The antibody Fv covered a mixed surface on the target, a coenzyme Q-binding protein COQ10 START domain-containing protein from Actinokineospora. Helices rich in charged residues formed much of the site, bordered by strands, loops and the C-terminus. All structures and outcomes here were computed, and none has been tested experimentally.

Target sequence: MCHYSHTATAAVPADEVFAYLADVRHLPEFFPRMVSAEPVGEQPSGNREVAIETDVDGERVAAKAWVLVDPETRSLRWGADGPNDYHGCLQVTDIGAGECSIEVSLHTARTDDPDVQSGIEMTVAQLTQAVAAA

Starting antibody: VH: EVQLQESGAELMKPGASVKISCKATGYKFTNYFMEWIKQRPGHSLEWIGEIVPANGVAYYNEKVKGKVTFTADASSNTAYMQLSSLTSEDSAVYYCARKKIILDYWGQGTTLTVSS VL: DIELTQSPATLSVTPGDSVSLSCRASQSVVSYLHWYQQKSHESPRLLIKYAKTLASGIPSRFSGSGSGTDFTLSINSVETEDFGVYFCQQTLDTLLTFGGGTKLDIK

Predicted structure:
């Protein structure tokens, strides 16, 4: 089982960063290929169902994901159906002075892929830029 | 600087429809949600709903379902709220407000009066 | 719906007094509770975000505290320009809700 992670800091308070991330409708603001993300249901477990659309080479691709939001710990977990059993976790931690630490991790049942690590690093960088611009 | 300019006060008869506008300047219109809030005289603020200007999707408070319709025109940086089948209960000040995370900038308010 | 209950409904004070306004949530909103000031014939103005952080341009005589379900807005040495209505509002739930307001009146 493979685990990929990246941690970055942002000069934005933790509650503000987490509030931004907890509303999945902001995802298209920093994922260029993502066209929309809409909550479409909630399971008794507290998991939210999210309908996403992405643009892959001019073709709209639809998928569903689940998201679990925990505001008490400022953590998010998510996953999507698929052969690789991808799921992720995001944690926002207050580090004082109006700053926070953002850790993103991804878990997969498949073997190592260095492009996954590069993708996580770029996503976290774009996310921190989007939050700081808000 | 960031400004939200709402359309002027409206005096309407029961049963009519009205469309209130909110023109945004000083920021990228499609990067923020636009919220609508109702305030009746002597009452608190009531969230009516919101529109996502980037894709035109609207979300409504269940209490106003069927009463209001939100639209947005990205080419003119303007959000709209249409109220239909007006009654005296619709007499209020209506605010638009910008949201990334919290309601940080508000319009000046549009006073709607519905009288027989 | 997350219900916000503010107390007292009206608070009459003399300029120079220090006051505290209460907001209670029907369930935990963690720290996602914000305060607005609305003066007569004006739109609301953001005062405090995330329970305790002053918004830009807000005087330091305003402060906020609390987490979970119980929150307090404090004004140290009330000035004449502070009279008006104060609302709490939560953003934990996508269904945004406001408290009933506390009117700060001159005694």
């Amino acid at each position: 089982m493979c685990h990929y992670s990246h941690t970055a800091t942002a000069a934005v308070p933790a509650d503000e960063v987490f509030a931004y991330l907890a509303d999945v409708r902001h995802l298209p603001e920093f994922f260029p290929r993502m066209v929309s993300a809409e909550p479409v249901g909630e399971q008794p477990s507290g998991n939210r169902e999210v309908a996403i659309e992405t643009d892959v080479d001019g073709e709209r691709v639809a998928a569903k994901a689940w998201v679990l939001v925990d505001p008490e710990t400022r953590s998010l977990r998510w996953g999507a159906d698929g052969p690789n059993d991808y799921h992720g976790c995001l944690q926002v931690t207050d580090i004082g002075a109006g700053e926070c630490s953002i850790e993103v991790s991804l878990h997969t049942a498949r073997t190592d892929d260095p492009d996954v690590q590069s993708g996580i690093e770029m996503t976290v960088a774009q996310l921190t830029q989007a939050v700081a611009a808000a | 600087e960031v400004q939200l300019q709402e359309s002027g006060a409206e005096l309407m008869k029961p049963g009519a429809s009205v469309k209130i506008s909110c023109k945004a300047t000083g920021y990228k219109f499609t990067n923020y949600f636009m919220e609508w809030i109702k305030q009746r005289p002597g009452h608190s603020l009531e969230w009516i709903g919101e529109i996502v200007p980037a894709n035109g999707v609207a979300y409504y408070n269940e209490k106003v379902k069927g009463k209001v319709t939100f639209t947005a025109d990205a080419s003119s940086n303007t959000a709209y709220m249409q109220l239909s089948s007006l009654t005296s209960e619709d007499s209020a000040v209506y605010y638009c407000a910008r949201k990334k995370i919290i309601l940080d900038y508000w319009g000046q308010g549009t006073t709607l009066t519905v009288s027989s | 719906d997350i219900e916000l209950t503010q107390s007292p409904a009206t608070l009459s004070v003399t300029p120079g007094d220090s006051v505290s306004l209460s907001c209670r949530a029907s369930q935990s909103v963690v720290s996602y509770l914000h305060w607005y000031q609305q003066k007569s014939h004006e739109s609301p103005r953001l005062l405090i975000k995330y329970a305790k952080t002053l918004a830009s341009g807000i005087p330091s005589r305003f402060s906020g505290s609390g987490s979970g379900t119980d929150f307090t807005l404090s004004i140290n040495s009330v000035e004449t320009e502070d009279f008006g209505v104060y609302f709490c509002q939560q953003t934990l739930d996508t269904l945004l809700t406001f408290g009933g307001g506390t009117k700060l009146d001159i005694k």

The prefixes H: and L: mark the heavy and light chains, each numbered sequentially rather than by an antibody scheme; unprefixed residues belong to the target. Each variant was built on the working design, the best so far, and compared with it.

## Variant 1

H:F33L/L:Y32K sharply decreased predicted affinity. In CDR-H1, H:F33 had packed against R25 and H26, while L:Y32 in CDR-L1 had rested on D15 and A19. With both rings removed, no reliable complex was modelled, and their separate effects were unknown.

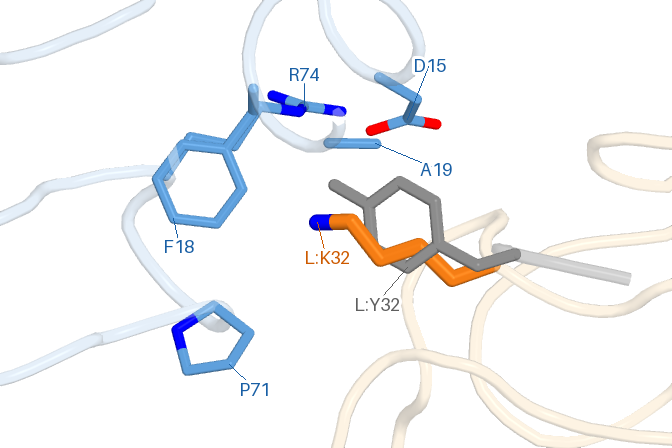
L:Y32K near D15, F18, A19, P71 and R74, with the old side chain gray, the new one orange and target residues blue. Here and below, any dashes link polar atoms that lie close in one sampled model; the text counts only contacts that most of the models share.

## Variant 2

H:F33N alone was computed to be highly unfavorable, again leaving the binding mode uncertain. A small polar amide probably could not replace the broad face that phenylalanine offered R25 and H26.

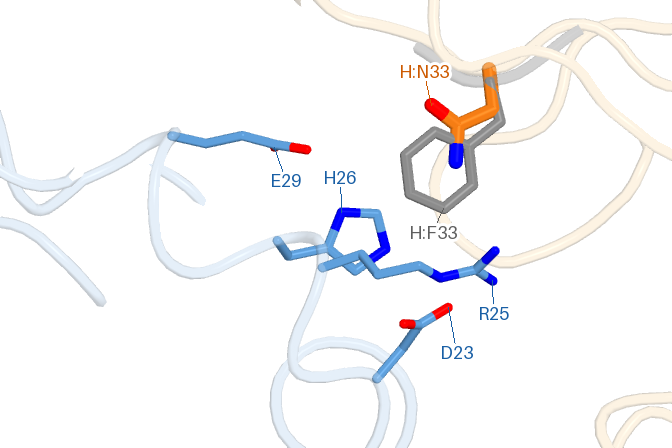
H:F33N, overlaid on the earlier pose, beside D23, R25, H26 and E29.

## Variant 3

Predicted affinity fell steeply with H:Y59W/L:Y50R/L:T94E. H:Y59 in CDR-H2 had packed on R25, L:Y50 in CDR-L2 had covered D15, E16 and A19, and L:T94 had lacked a steady partner. Although arginine might seem suited to that acidic helix, the combination yielded no dependable pose.

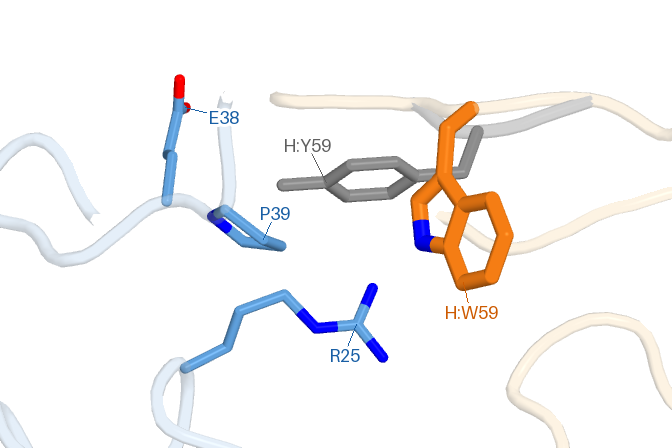
H:Y59W, overlaid on the earlier pose, near R25, E38 and P39.

## Variant 4

H:F33Y was predicted to be very harmful. Adding just a hydroxyl left the antibody without a clear placement, suggesting that the position beside R25 and H26 demanded more than aromaticity.

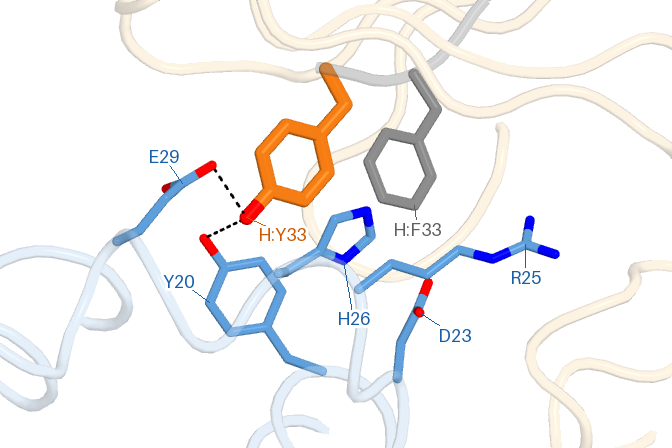
H:F33Y with Y20, D23, R25, H26 and E29.

## Variant 5

H:Y59L/L:Y50H/L:L92F brought a large decrease in predicted affinity. It altered packing on R25, on the D15 helix and, through CDR-L3, on P71. No trustworthy structure emerged to show which change mattered.

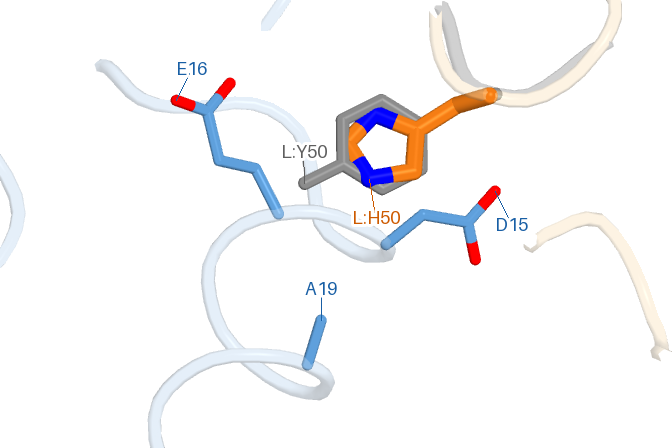
L:Y50H, overlaid on the earlier pose, near D15, E16 and A19.

## Variant 6

With H:N31S/H:V57K/H:I101T, predicted affinity increased, and this became the working design. The partners were unchanged: H:S31 grazed E29, H:K57 packed on E38, and H:T101 in CDR-H3 lay against A19 and Y20. Lysine plausibly complemented the acidic E38, and threonine kept isoleucine's branching with less bulk, but no substitution could be credited individually.

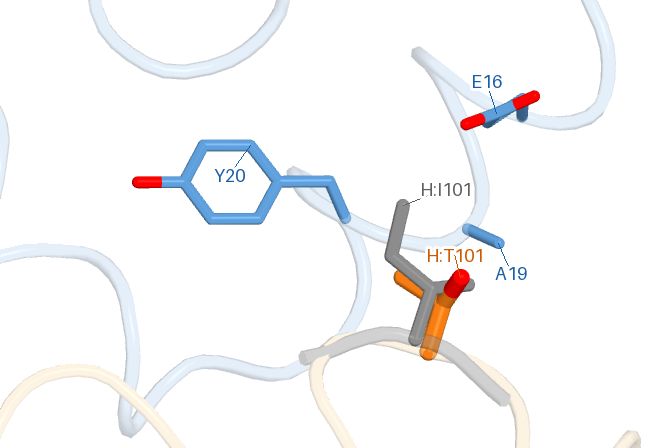
H:I101T beside E16, A19 and Y20.

## Variant 7

H:K28T was predicted to be harmless but offered no gain, and was not kept. Neither side chain at this CDR-H1 position made lasting contact with the target.

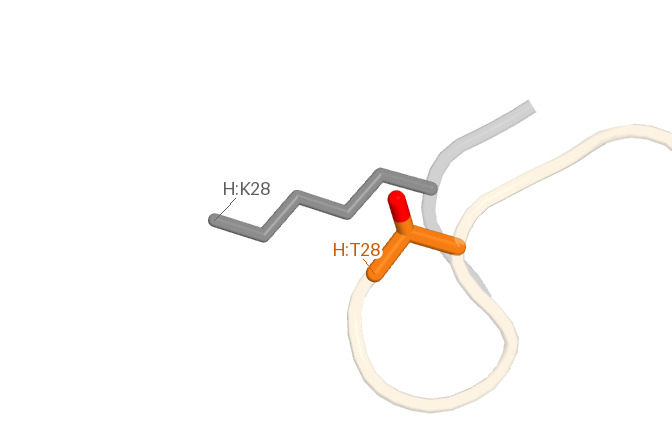
H:K28T, with no target residue near enough to draw.

## Variant 8

H:F33E/L:D93I was computed to be unfavorable. H:E33 hydrogen-bonded to H26 but gave up the ring's packing and brought negative charge near D23. L:I93 packed on P44, where aspartate had only brushed Q43. H:K100 also lost its hold on H26, and H:N55 its hydrogen bond to E38, losses the new contacts apparently did not offset.

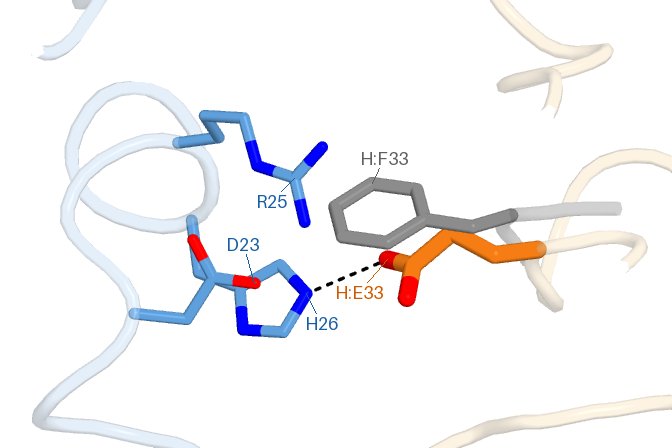
H:F33E among D23, R25 and H26.

## Variant 9

Predicted affinity dropped greatly with H:F33W/H:Y59D/H:T101A, and the complex could not be modelled reliably. Both rings contacting R25 had changed, an acid had replaced the hydrogen-bond donor to E38, and less side chain remained to cover A19 and Y20. Any of these might have contributed.

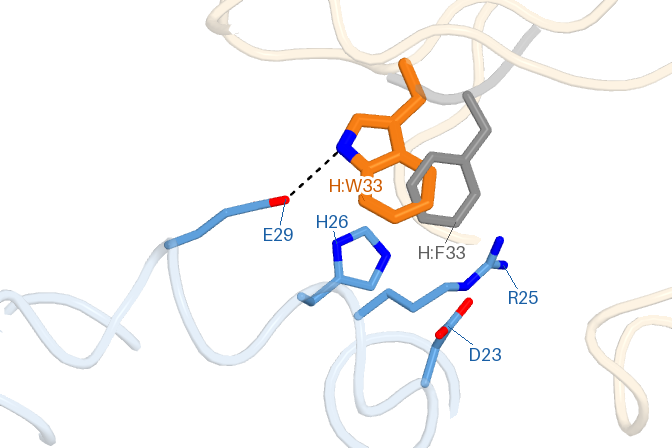
H:F33W near D23, R25, H26 and E29.

## Variant 10

H:E50D was predicted to be helpful and was carried forward. The shorter CDR-H2 acid retained the salt bridge to R25. H:K100 gained a hydrogen bond to the A130 backbone while losing its E29 salt bridge and H26 packing, and H:N55 released E38. Aspartate may have let the antibody settle differently, though these exchanges did not clearly explain the gain.

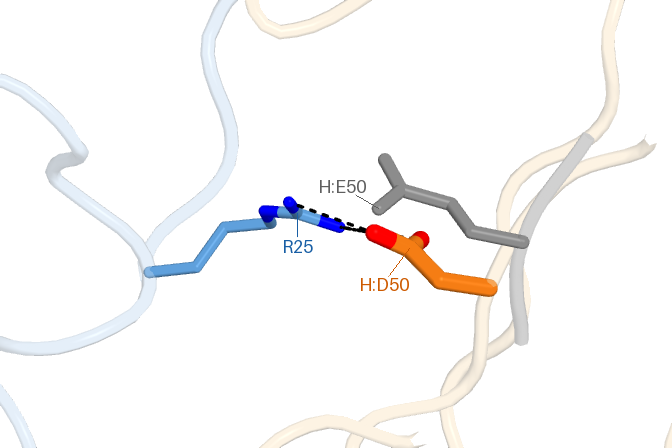
H:E50D facing R25.

## Variant 11

H:F33Y/H:D50E/H:L103I decreased predicted affinity. H:Y33 packed on and hydrogen-bonded to D23 and R25 but no longer covered H26, which also lost its bond to the H:K100 backbone. H:E50 kept the R25 salt bridge, and position H:103 stayed out of contact. Despite new packing on P44, the variant combined two substitutions that earlier comparisons had disfavored.

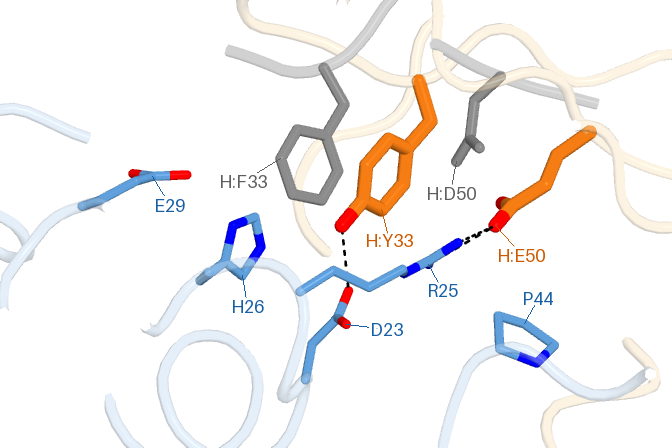
H:F33Y and H:D50E with D23, R25, H26, E29 and P44.

## Variant 12

H:F33Y/L:Y32F/L:T94L was computed to be strongly unfavorable. H:Y33 now packed on D23, R25 and H26 and hydrogen-bonded to H26. L:F32 traded D15 for F18 while keeping A19, and L:L94 reached P39, where threonine had skimmed D23 and R25. H:K100 lost its bond to A130. Added contacts were thus a poor guide to the prediction.

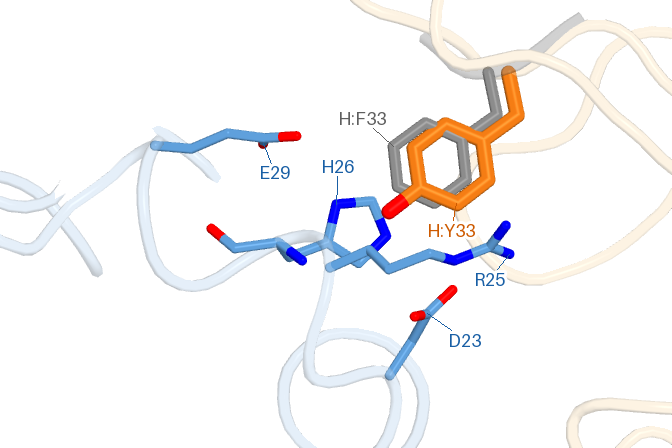
H:F33Y alongside D23, R25, H26 and E29.

## Variant 13

Predicted affinity increased with H:S31N/H:P53T, which became the working design. Where serine had scarcely reached E29, the restored asparagine hydrogen-bonded to the A134 backbone, and H:K100 gained packing on V131. Position H:53 made no steady contact before or after, but removing proline might have relaxed CDR-H2. A better grip on the C-terminus was a plausible explanation for the pair's effect.

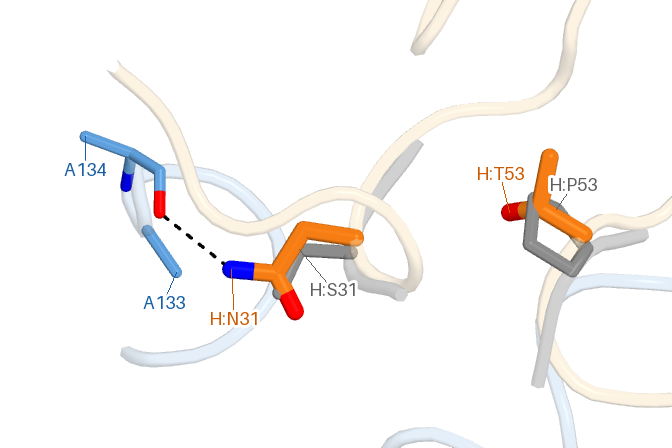
H:S31N and H:P53T, with A133 and A134.

## Variant 14

H:D50H/L:S31L/L:Y50S was predicted to be severely harmful, with no convincing pose. It removed the acid paired with R25, the serine hydroxyl bonded to D15, and the ring covering D15 and E16, so the cost could not be assigned to one position.

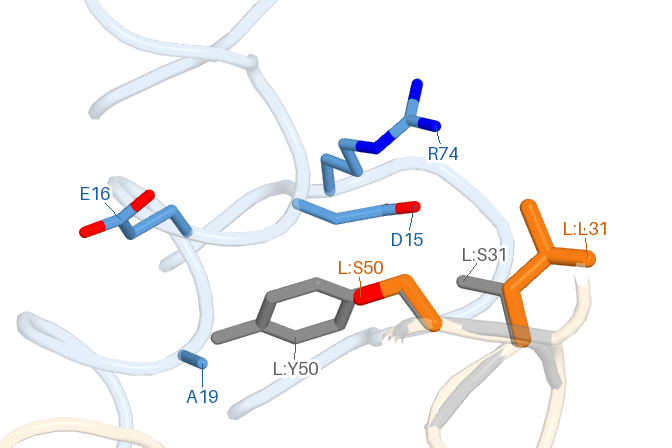
L:Y50S and L:S31L, overlaid on the earlier pose, near D15, E16, A19 and R74.

## Variant 15

H:K100Y by itself greatly decreased predicted affinity. Tyrosine preserved the Y20 packing and the hydrogen bonds to H26 and A130, but packed on A134 instead of V131 and lost the bond to A133. H:N31 also let go of A134, while L:Y50 gained A19. Lysine's flexible, positive side chain probably suited the exposed carbonyls at the helix end better than a rigid, neutral ring.

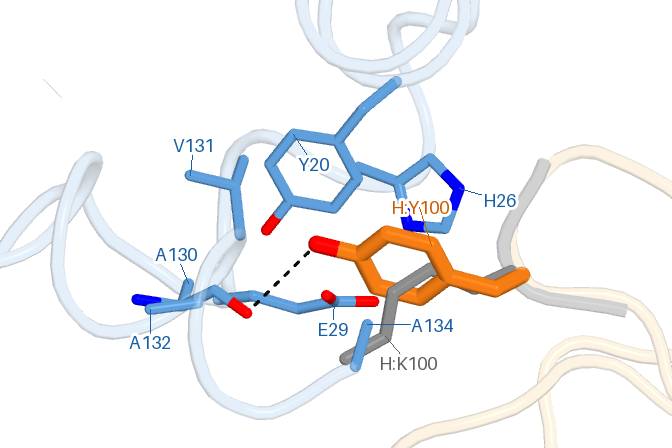
H:K100Y among Y20, H26, E29, A130, V131, A132 and A134.

## Variant 16

H:Y59P/L:S28Y left predicted affinity about the same and was not adopted. H:P59 only grazed R25 and E38, and L:Y28 replaced a hydrogen bond to E72 with packing. H:K57 lost a salt bridge to E38, but new contacts with V35, S36 and P71 may have compensated.

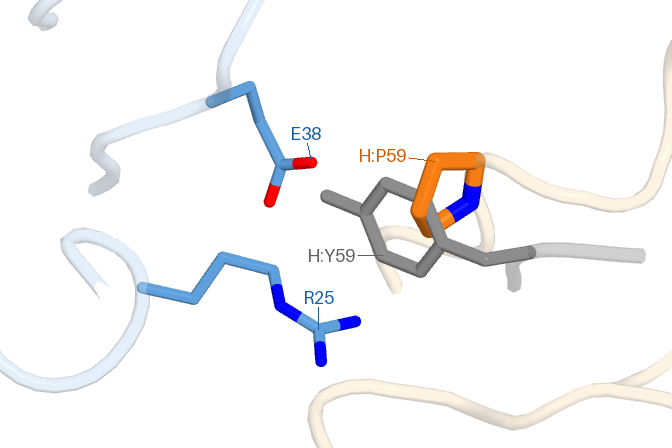
H:Y59P near R25 and E38.

## Variant 17

L:Y32L/L:Y50F was computed to be unfavorable. L:L32 kept A19 but lost D15, while L:F50 added A19 to its packing on D15 and E16. Salt bridges appeared from H:K99 to D23 and L:K49 to E16, and H:Y32 replaced H:N31 in bonding to A134, but H:K100 lost V131. The tyrosines may have suited this acidic helix better than wholly nonpolar side chains.

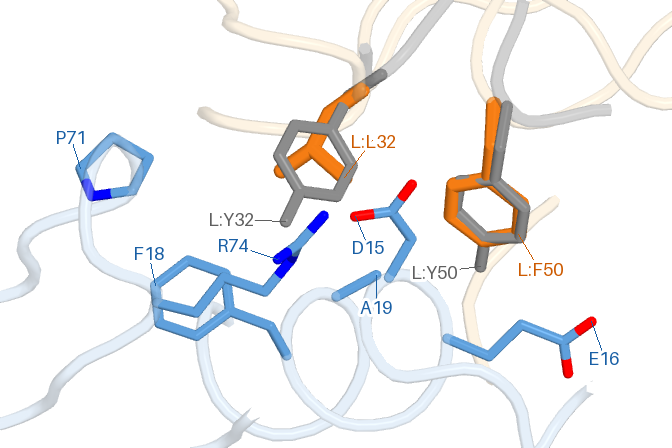
L:Y50F and L:Y32L with D15, E16, F18, A19, P71 and R74.

## The resulting design

Variant 13 was the best overall. It differed from the start by H:E50D/H:P53T/H:V57K/H:I101T, had far higher predicted affinity, and formed a confidently modelled interface.

Its sequence: VH: EVQLQESGAELMKPGASVKISCKATGYKFTNYFMEWIKQRPGHSLEWIGDIVTANGKAYYNEKVKGKVTFTADASSNTAYMQLSSLTSEDSAVYYCARKKTILDYWGQGTTLTVSS VL: DIELTQSPATLSVTPGDSVSLSCRASQSVVSYLHWYQQKSHESPRLLIKYAKTLASGIPSRFSGSGSGTDFTLSINSVETEDFGVYFCQQTLDTLLTFGGGTKLDIK

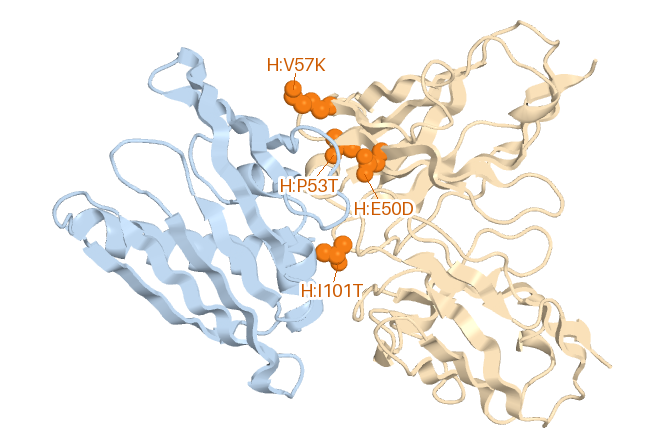
The final complex, with the target pale blue, the binder pale orange and side chains differing from the start as orange spheres.

The predictions most clearly favored phenylalanine at H:33 against R25 and H26, aspartate over glutamate at H:50 to pair with R25, and lysine at H:100 between Y20 and the C-terminal backbone. Less certainly, because they changed in groups, they favored lysine at H:57 beside E38, threonine at H:101 on A19 and Y20, and asparagine at H:31 bonding to A134, accompanied by threonine at H:53. In the light chain, they favored keeping tyrosines at L:32 and L:50 on the acidic helix, with L:S31 bonding to D15.

The changes to avoid were replacing H:F33, even with tyrosine, putting tyrosine at H:100, and altering several established contacts around R25 and D15 at once. H:28, and H:59 together with L:28, appeared more tolerant. Overall, the predictions favored modest adjustments around these anchors, and extra contacts did not by themselves signal a better design.